# Side-chain replacements at a nanobody interface

The target was a dinitrogenase iron-molybdenum cofactor biosynthesis domain-containing protein.

Target sequence: MKLAFTTVDPAWESMMEARFGRTYYVLIFDEQSGQITIHDNREIVNQEHGAGPKMAKLMADLGVDVIITGNGPGENARAVLAQMNTVIYVGAGEMSVAEAYKAYQEGALEKF

Starting nanobody, numbered sequentially rather than by an antibody scheme: EVQLLESGGGEVQPGGSLRLSCAASGFTFSNYPMSWYRQAPGKQREWVSVIYTDGEIYYAESVKGRFTISRDNAKNTLYLQMSSLRAEDTAVYYCARESGGPGEPGHISWGQGTLVTVKP

Co-folded model of the target and the binder:
């Protein structure tokens, strides 16, 4: 499984970001290889509008199987994400990435 | 067995510099992202910097421009060069082998820490 985390900082013990469209970093974790890839999203975050749909487009282009985030995507972002086979989990906004991954593995996160 | 041994901490005046080292053993060092975290008294541990195996480097905003992370794969050593130190940089600094290398996915390994004290 290839998992995307919406994060404040680009590290495994960093905090998740609660806001889907205003996330500074996307941390991509590949469970098979153990590899982490960082996408620096700060240019999108600083835009006046369209951050949610642009983040959703980024997720689509990255081709991840799972998105783990704090609050769910807003309506415009959802429209983009609905075209994907990606499963979205929410409620991780006050966790670290490590805690969110553990919660995902234990089935403790809510599907969006 | 993964071992991470930090050194180079100490007391320093504001504006001073220190270089932290982390000697790594028990794994193929070059295959893992490596990071520094810190924990100030009474606070939660916070991320400081990471260097990924592809050479990408990231810094916490609070240290950007003052701290430089580097690694020497031939010596299995991670470094943190700290300059322009401030009182708020006082903390125990931890070396970490980040998740993102081969082996157990989602696992991070910690060193024992080295204390940095910036006098008021």

All structures and outcomes here were computed, so they are predictions rather than measurements.

## Mutant 1

G100->R and G106->W replaced two glycines in the binder's CDR3 loop. The backbone of G100 had hydrogen-bonded to target G34 and Q35, and that of G106 to target W12. The pair was predicted to weaken binding relative to the starting design, which remained the baseline. No reliable complex emerged, perhaps because large side chains crowded out these close backbone contacts.

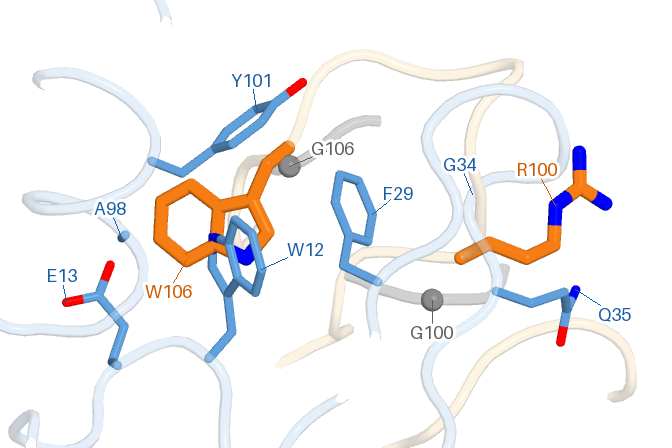
G100->R and G106->W overlaid on the baseline pose near target W12, G34 and Q35, with old side chains gray, new ones orange and target residues blue. Each close-up shows one of several predicted models, with close polar atoms joined by dashes; the discussion ignores those that don't recur across predictions.

## Mutant 2

Y52->I in CDR2 was paired with G100->F. Y52 had hydrogen-bonded to the backbone of target P10 and rested against target strand residues I36 and I38. Predicted binding was reduced, and the binder's placement was uncertain. Losing a ring at 52 or adding one at 100 could each have been responsible.

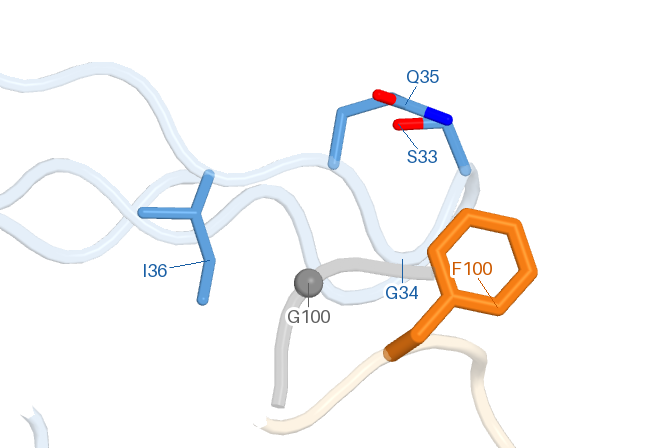
G100->F beside target S33, G34, Q35 and I36.

## Mutant 3

This mutant combined P33->Q, G100->T and P102->A. Unlike G100, the binder's prolines had little contact: P33 in CDR1 had no consistent partner, and P102 grazed target S33. The mutant was predicted to bind more weakly. Its pose was unresolved, but replacing a glycine and two prolines may have changed the shapes the loops preferred.

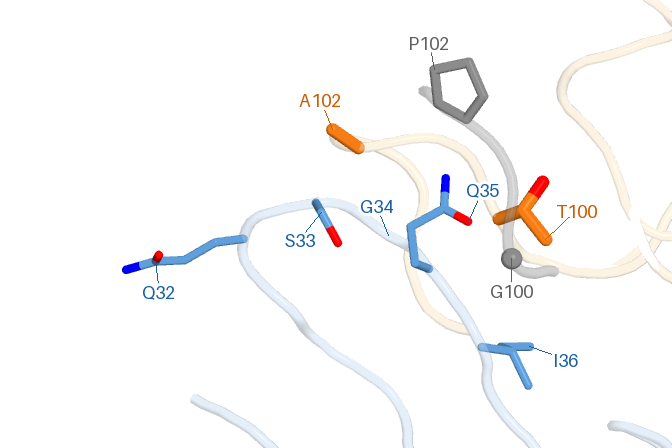
G100->T and P102->A along target residues Q32 to I36.

## Mutant 4

G100->D and G106->K put charges on the glycines whose backbones had bonded to target G34, Q35 and W12. The replacements were predicted to impair binding and gave no dependable pose. Charged groups are costly to shield from water, though added size alone might have been the problem.

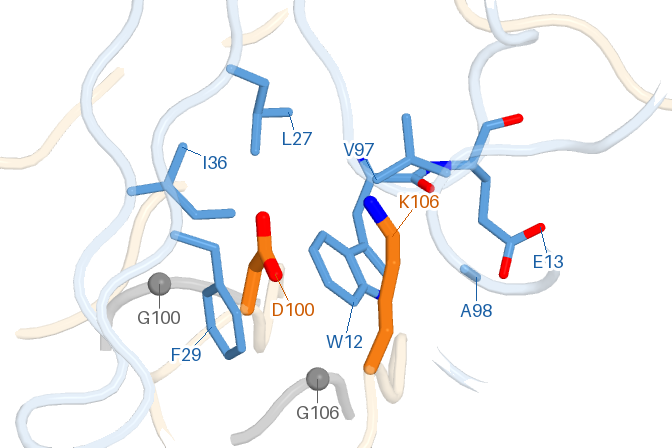
G100->D and G106->K overlaid on the baseline pose near target W12, F29 and I36.

## Mutant 5

Y52->H put a smaller, more polar ring where tyrosine had met target P10, I36 and I38, while S99->G removed a CDR3 side chain that had touched target W12. Predicted binding fell. The complex was too uncertain to interpret, although both replacements plausibly left less surface for packing.

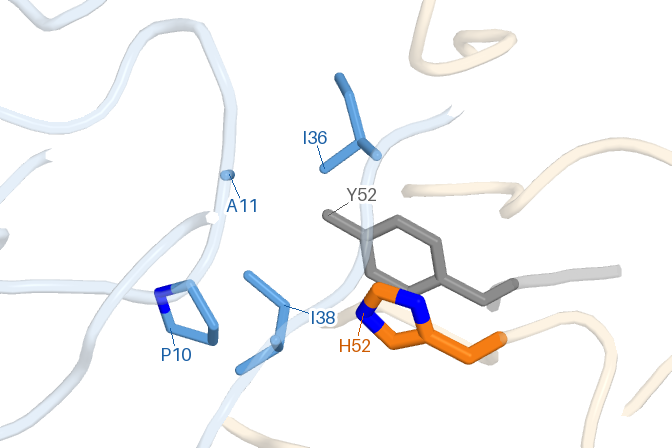
Y52->H near target P10, I36 and I38.

## Mutant 6

Next came S99->A and G101->T. S99 had lain against target W12, while G101 had only brushed target S33, G34 and Q35. Predicted binding was essentially unchanged, and neither replacement was kept.

A99 still touched target W12, T101 skimmed target S33 and G34, and binder P102 settled against target S33. The serine hydroxyl at 99 appeared dispensable.

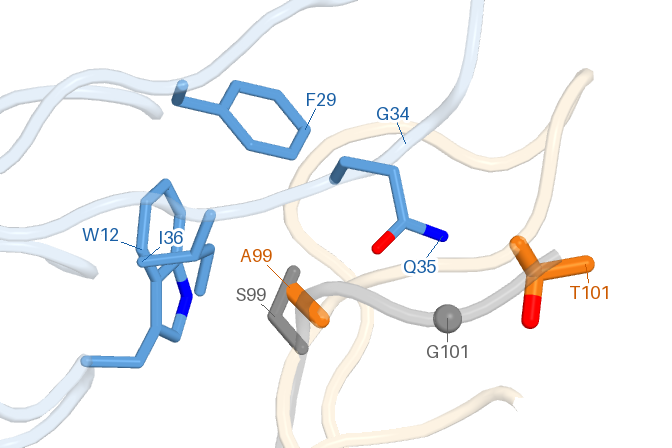
S99->A and G101->T near target W12, G34 and Q35.

## Mutant 7

Y58->R and S99->R introduced two arginines. Y58 in CDR2 had covered target P10, Y25 and I38, and S99 had met target W12. The pair was predicted to weaken binding, and no clear binding mode appeared. Flexible, charged side chains probably suited these largely nonpolar surfaces poorly.

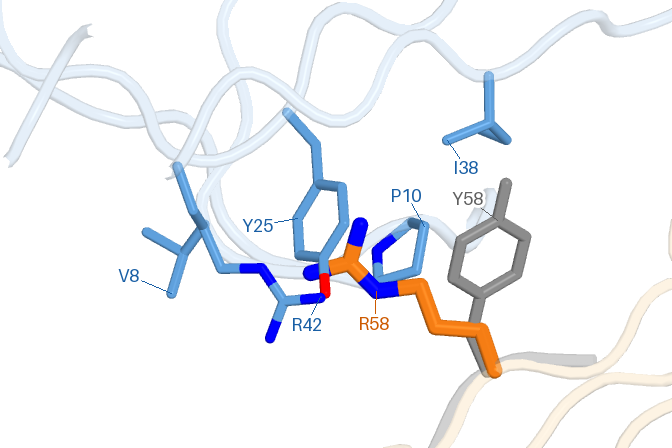
Y58->R overlaid on the baseline pose near target P10, Y25 and I38.

## Mutant 8

S99->Y and I108->R enlarged CDR3 residues that had touched target W12 and E13, respectively. Predicted binding was reduced. Arginine could in principle pair with that glutamate, but there was no trustworthy pose to support this, and the tyrosine may have been too large for its space.

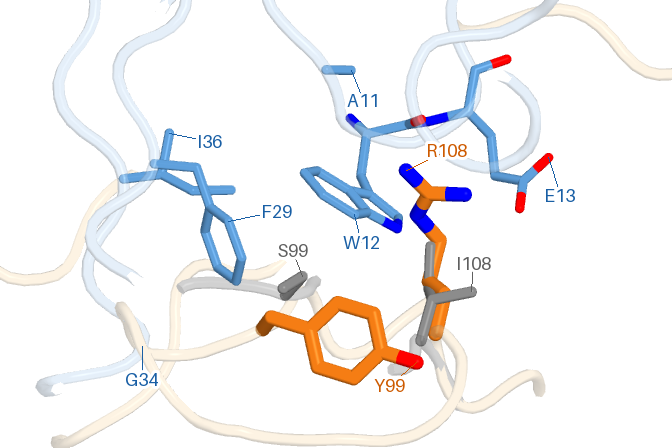
S99->Y and I108->R overlaid on the baseline pose near target W12 and E13.

## Mutant 9

Y52->F, S99->V and I108->T came together. Y52 had contacted target P10, I36 and I38, while S99 and I108 had leaned on target W12 and E13. This mutant was predicted to bind much more tightly and became the baseline.

F52 kept the isoleucine contacts but lost the bond to target P10. V99 reached target I36 as well as W12, and T108 added a hydrogen bond to target E13. Binder E98 gained packing and a backbone hydrogen bond with target W12, and the backbone of binder N31 bonded to target Q35, while G100 let go of target G34. Better nonpolar filling at 99 and a polar partner at 108 were plausible causes, though neither was isolated.

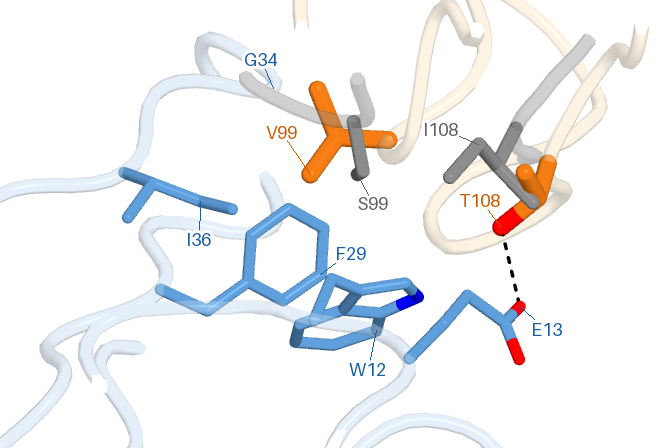
S99->V and I108->T with target W12, E13 and I36.

## Mutant 10

F52->W and Y58->W enlarged the rings lying over target P10, Y25, I36 and I38, and P105->K replaced a CDR3 proline resting on target F29. Predicted binding dropped sharply.

Both tryptophans kept the old contacts, and W58 added target D40, but K105 left target F29 and only grazed Y101. Binder N31 and E98 lost their recent gains, while G100 regained its bond to target G34. Uncovering F29 may have been costly, or the larger rings may have shifted the binder.

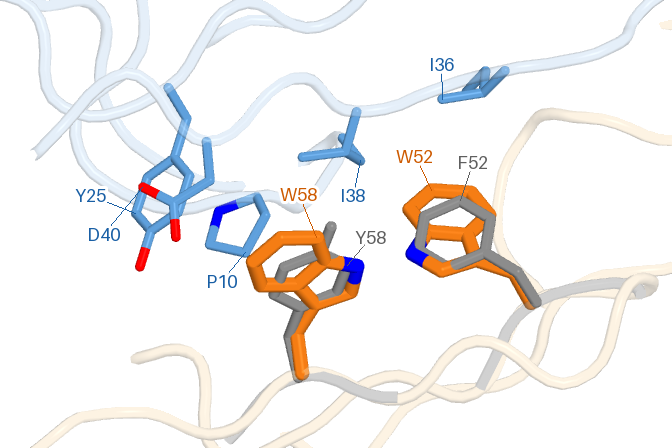
F52->W and Y58->W with target P10, I36, I38 and D40.

## Mutant 11

F52->Y and V99->S restored starting residues beside target I36, while E98->L replaced a CDR3 glutamate that had packed against and hydrogen-bonded to target W12. The combination was predicted to impair binding severely, and the binder found no convincing position. Leucine cannot form glutamate's side-chain hydrogen bond, and serine probably surrendered some of valine's packing.

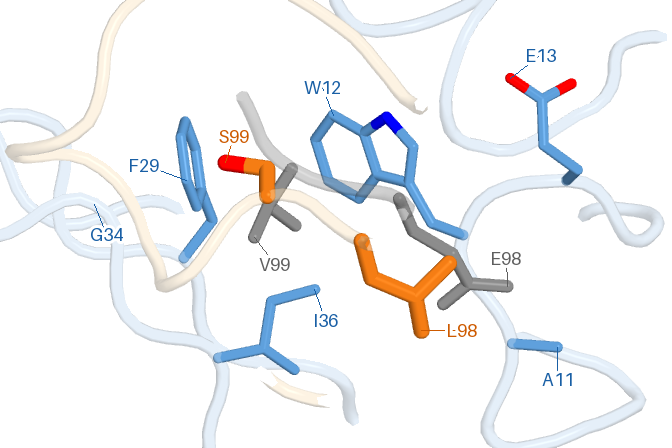
E98->L and V99->S overlaid on the baseline pose near target W12 and I36.

## Mutant 12

T53->H and Y58->I both lay in CDR2, where T53 had lightly touched target Q35 and Y58 had spanned target P10, Y25 and I38. Predicted binding was greatly reduced, with no reliable pose. Isoleucine may have been a poor substitute for a broad ring, though crowding by histidine was also possible.

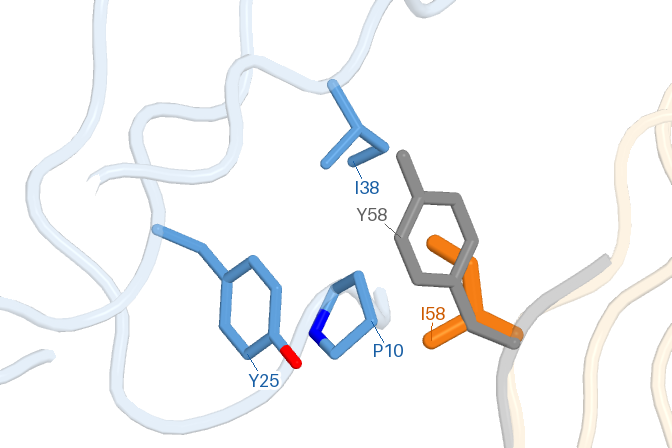
Y58->I overlaid on the baseline pose near target P10, Y25 and I38.

## Mutant 13

E98->R, V99->Y and G106->A changed residues that had all contacted target W12. The mutant was predicted to bind far more weakly. Its contacts could not be assigned, but every replacement added bulk and one reversed a charge, which likely disturbed the fit around the tryptophan.

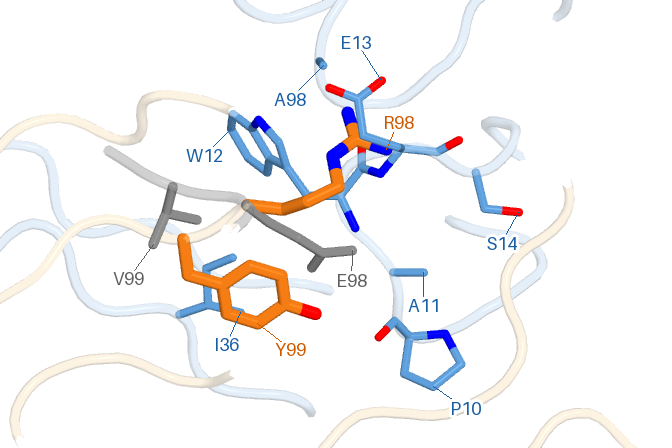
E98->R and V99->Y overlaid on the baseline pose near target W12, E13 and I36.

## Mutant 14

F52->Y, G100->T and T108->I were combined. F52 had rested on target I36 and I38, T108 had bonded to target E13, and G100 had no lasting contact in this baseline. Predicted binding fell steeply, leaving the arrangement uncertain. Losing the hydroxyl at 108 may have mattered, as may losing glycine's backbone freedom at 100.

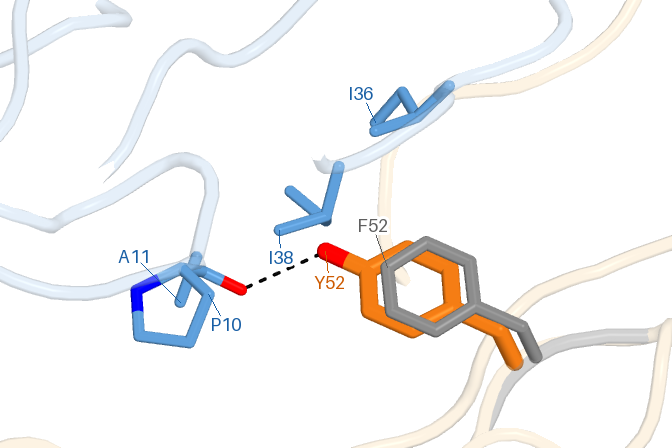
F52->Y near target P10, I36 and I38.

## Mutant 15

Here F52->Y accompanied V99->P and T108->G. F52 had touched target I36 and I38, V99 target W12 and I36, and T108 target E13. Predicted binding stayed about the same, so the baseline was retained.

Y52 recovered the bond to target P10, P99 kept valine's partners, and G108 bonded to target E13 through its backbone. Binder G100 bonded to target G34 and Q35, and binder E104 to target Q105, while N31 and E98 lost their backbone bonds. These changes may have balanced out, with compact, nonpolar proline standing in for valine.

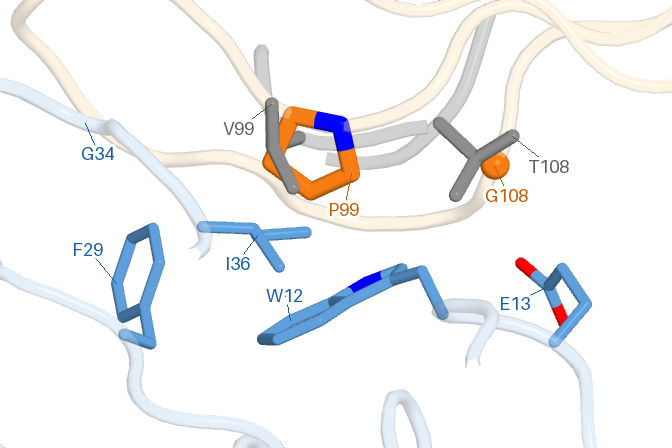
V99->P and T108->G with target W12, E13 and I36.

## Mutant 16

E98->W and G106->L placed large hydrophobic groups at positions that had hydrogen-bonded to target W12. They were predicted to weaken binding greatly. No well-defined complex formed, possibly because the loop could no longer approach closely enough to make those bonds.

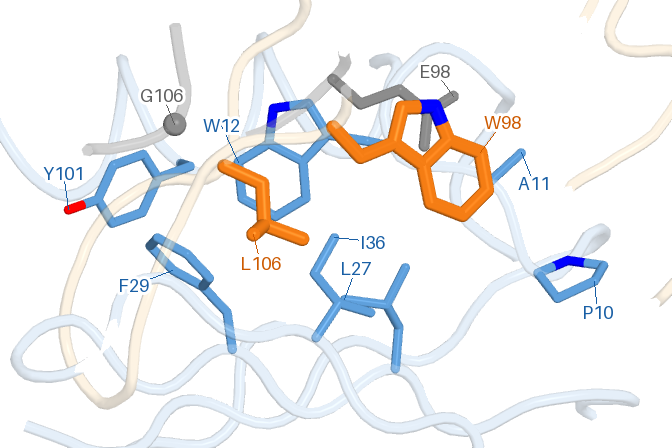
E98->W and G106->L overlaid on the baseline pose near target W12, F29 and I36.

## Mutant 17

Y58->R replaced the ring over target P10, Y25 and I38, and P105->L replaced the proline on target F29. Predicted binding was much reduced, and the pose was unreliable. As in mutants 7 and 12, losing the aromatic ring at 58 was a plausible cause, though this pair could not establish it.

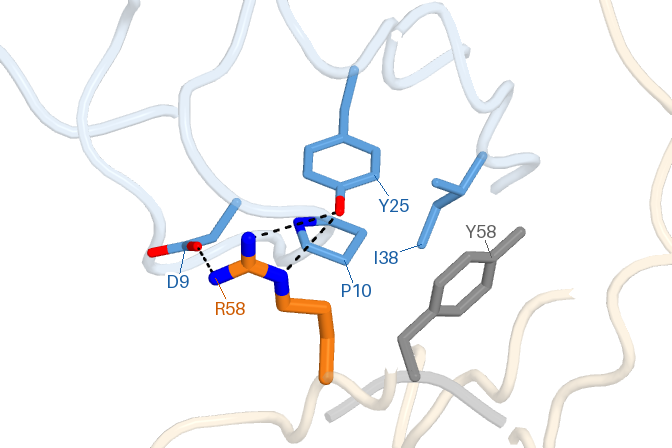
Y58->R near target D9, P10, Y25 and I38.

## Mutant 18

P105->L was now paired with F52->Y. The proline had contacted target F29, and the phenylalanine target I36 and I38. The pair was predicted to improve binding, and both replacements entered the baseline.

L105 lay against target E31 as well as F29, and Y52 kept its packing while bonding to the backbone of target P10. The backbone of binder E98 lost its bond to target W12. Leucine's reach and tyrosine's hydroxyl could both have helped, and the result pointed toward Y58->R as the main liability in mutant 17.

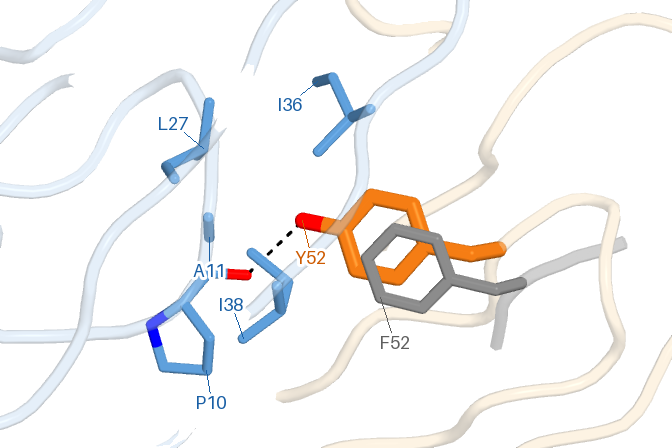
F52->Y with target P10, A11, I36 and I38.

## Mutant 19

E98->L and V99->W altered adjacent residues. E98 had touched target W12 and bonded to its backbone, while V99 now nestled among target W12, F29 and I36. The mutant was predicted to bind far more weakly and was not kept.

L98 touched target W12 and I36 without the hydrogen bond. W99 left those residues, lying against target F29 and G34 and bonding to the G34 backbone. Binder R45 also gained a salt bridge with target E13. The new contacts apparently could not make up for the disrupted fit around W12.

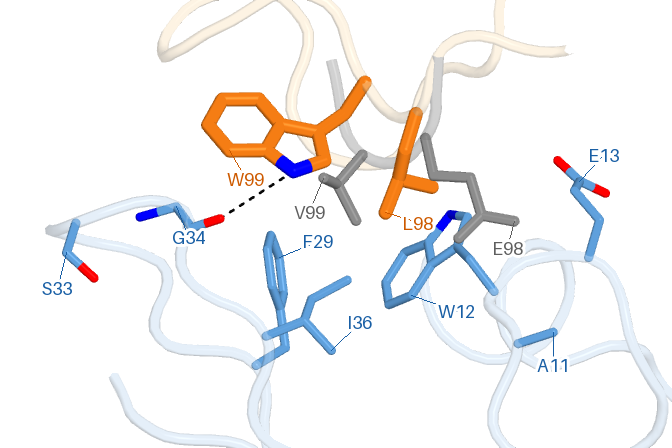
E98->L and V99->W with target W12, F29, G34 and I36.

## The best design and what the target favors

Mutant 18 ranked best overall, differing from the start by S99->V, P105->L and I108->T. It was predicted to bind much more tightly than the starting nanobody, with moderate confidence in the modelled interface.

Final sequence: EVQLLESGGGEVQPGGSLRLSCAASGFTFSNYPMSWYRQAPGKQREWVSVIYTDGEIYYAESVKGRFTISRDNAKNTLYLQMSSLRAEDTAVYYCAREVGGPGELGHTSWGQGTLVTVKP

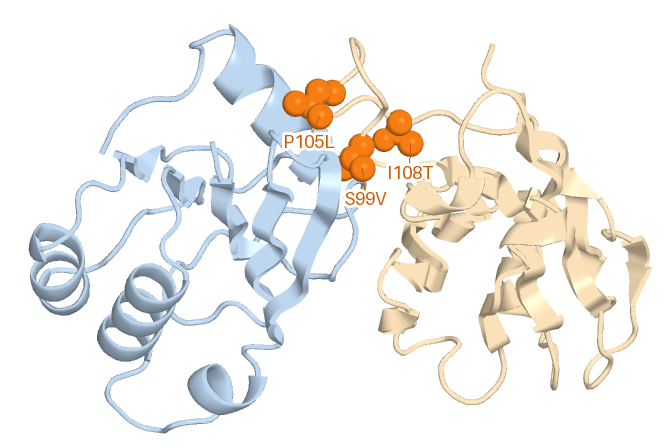
The final complex, with the target pale blue, the binder pale orange and side chains that differ from the start as orange spheres.

The predictions favored a close CDR3 fit against target W12, F29 and I36. On the binder, that meant a compact nonpolar residue at 99 (valine, or proline in one combination), leucine or proline at 105, and E98 and G106 hydrogen-bonding to target W12. They also favored a small residue at 108 able to hydrogen-bond to target E13, such as threonine.

In CDR2, they favored tyrosine or phenylalanine at 52 over target I36 and I38, and tyrosine at 58 over target P10 and I38. Binder N31 and T53 bonded to target Q35. Framework residues, never varied, completed the interface: Y37 and W110 met target E13, and W47 covered target D9 to A11.

The predictions disfavored large side chains at 99, lysine at 105, loss of the ring at 52 or 58, and every mutant that replaced E98, G100 or G106. Because replacements always came in groups, these preferences are inferences, but together they favor modest nonpolar packing, preserved hydrogen bonds and keeping the glycines at 100 and 106.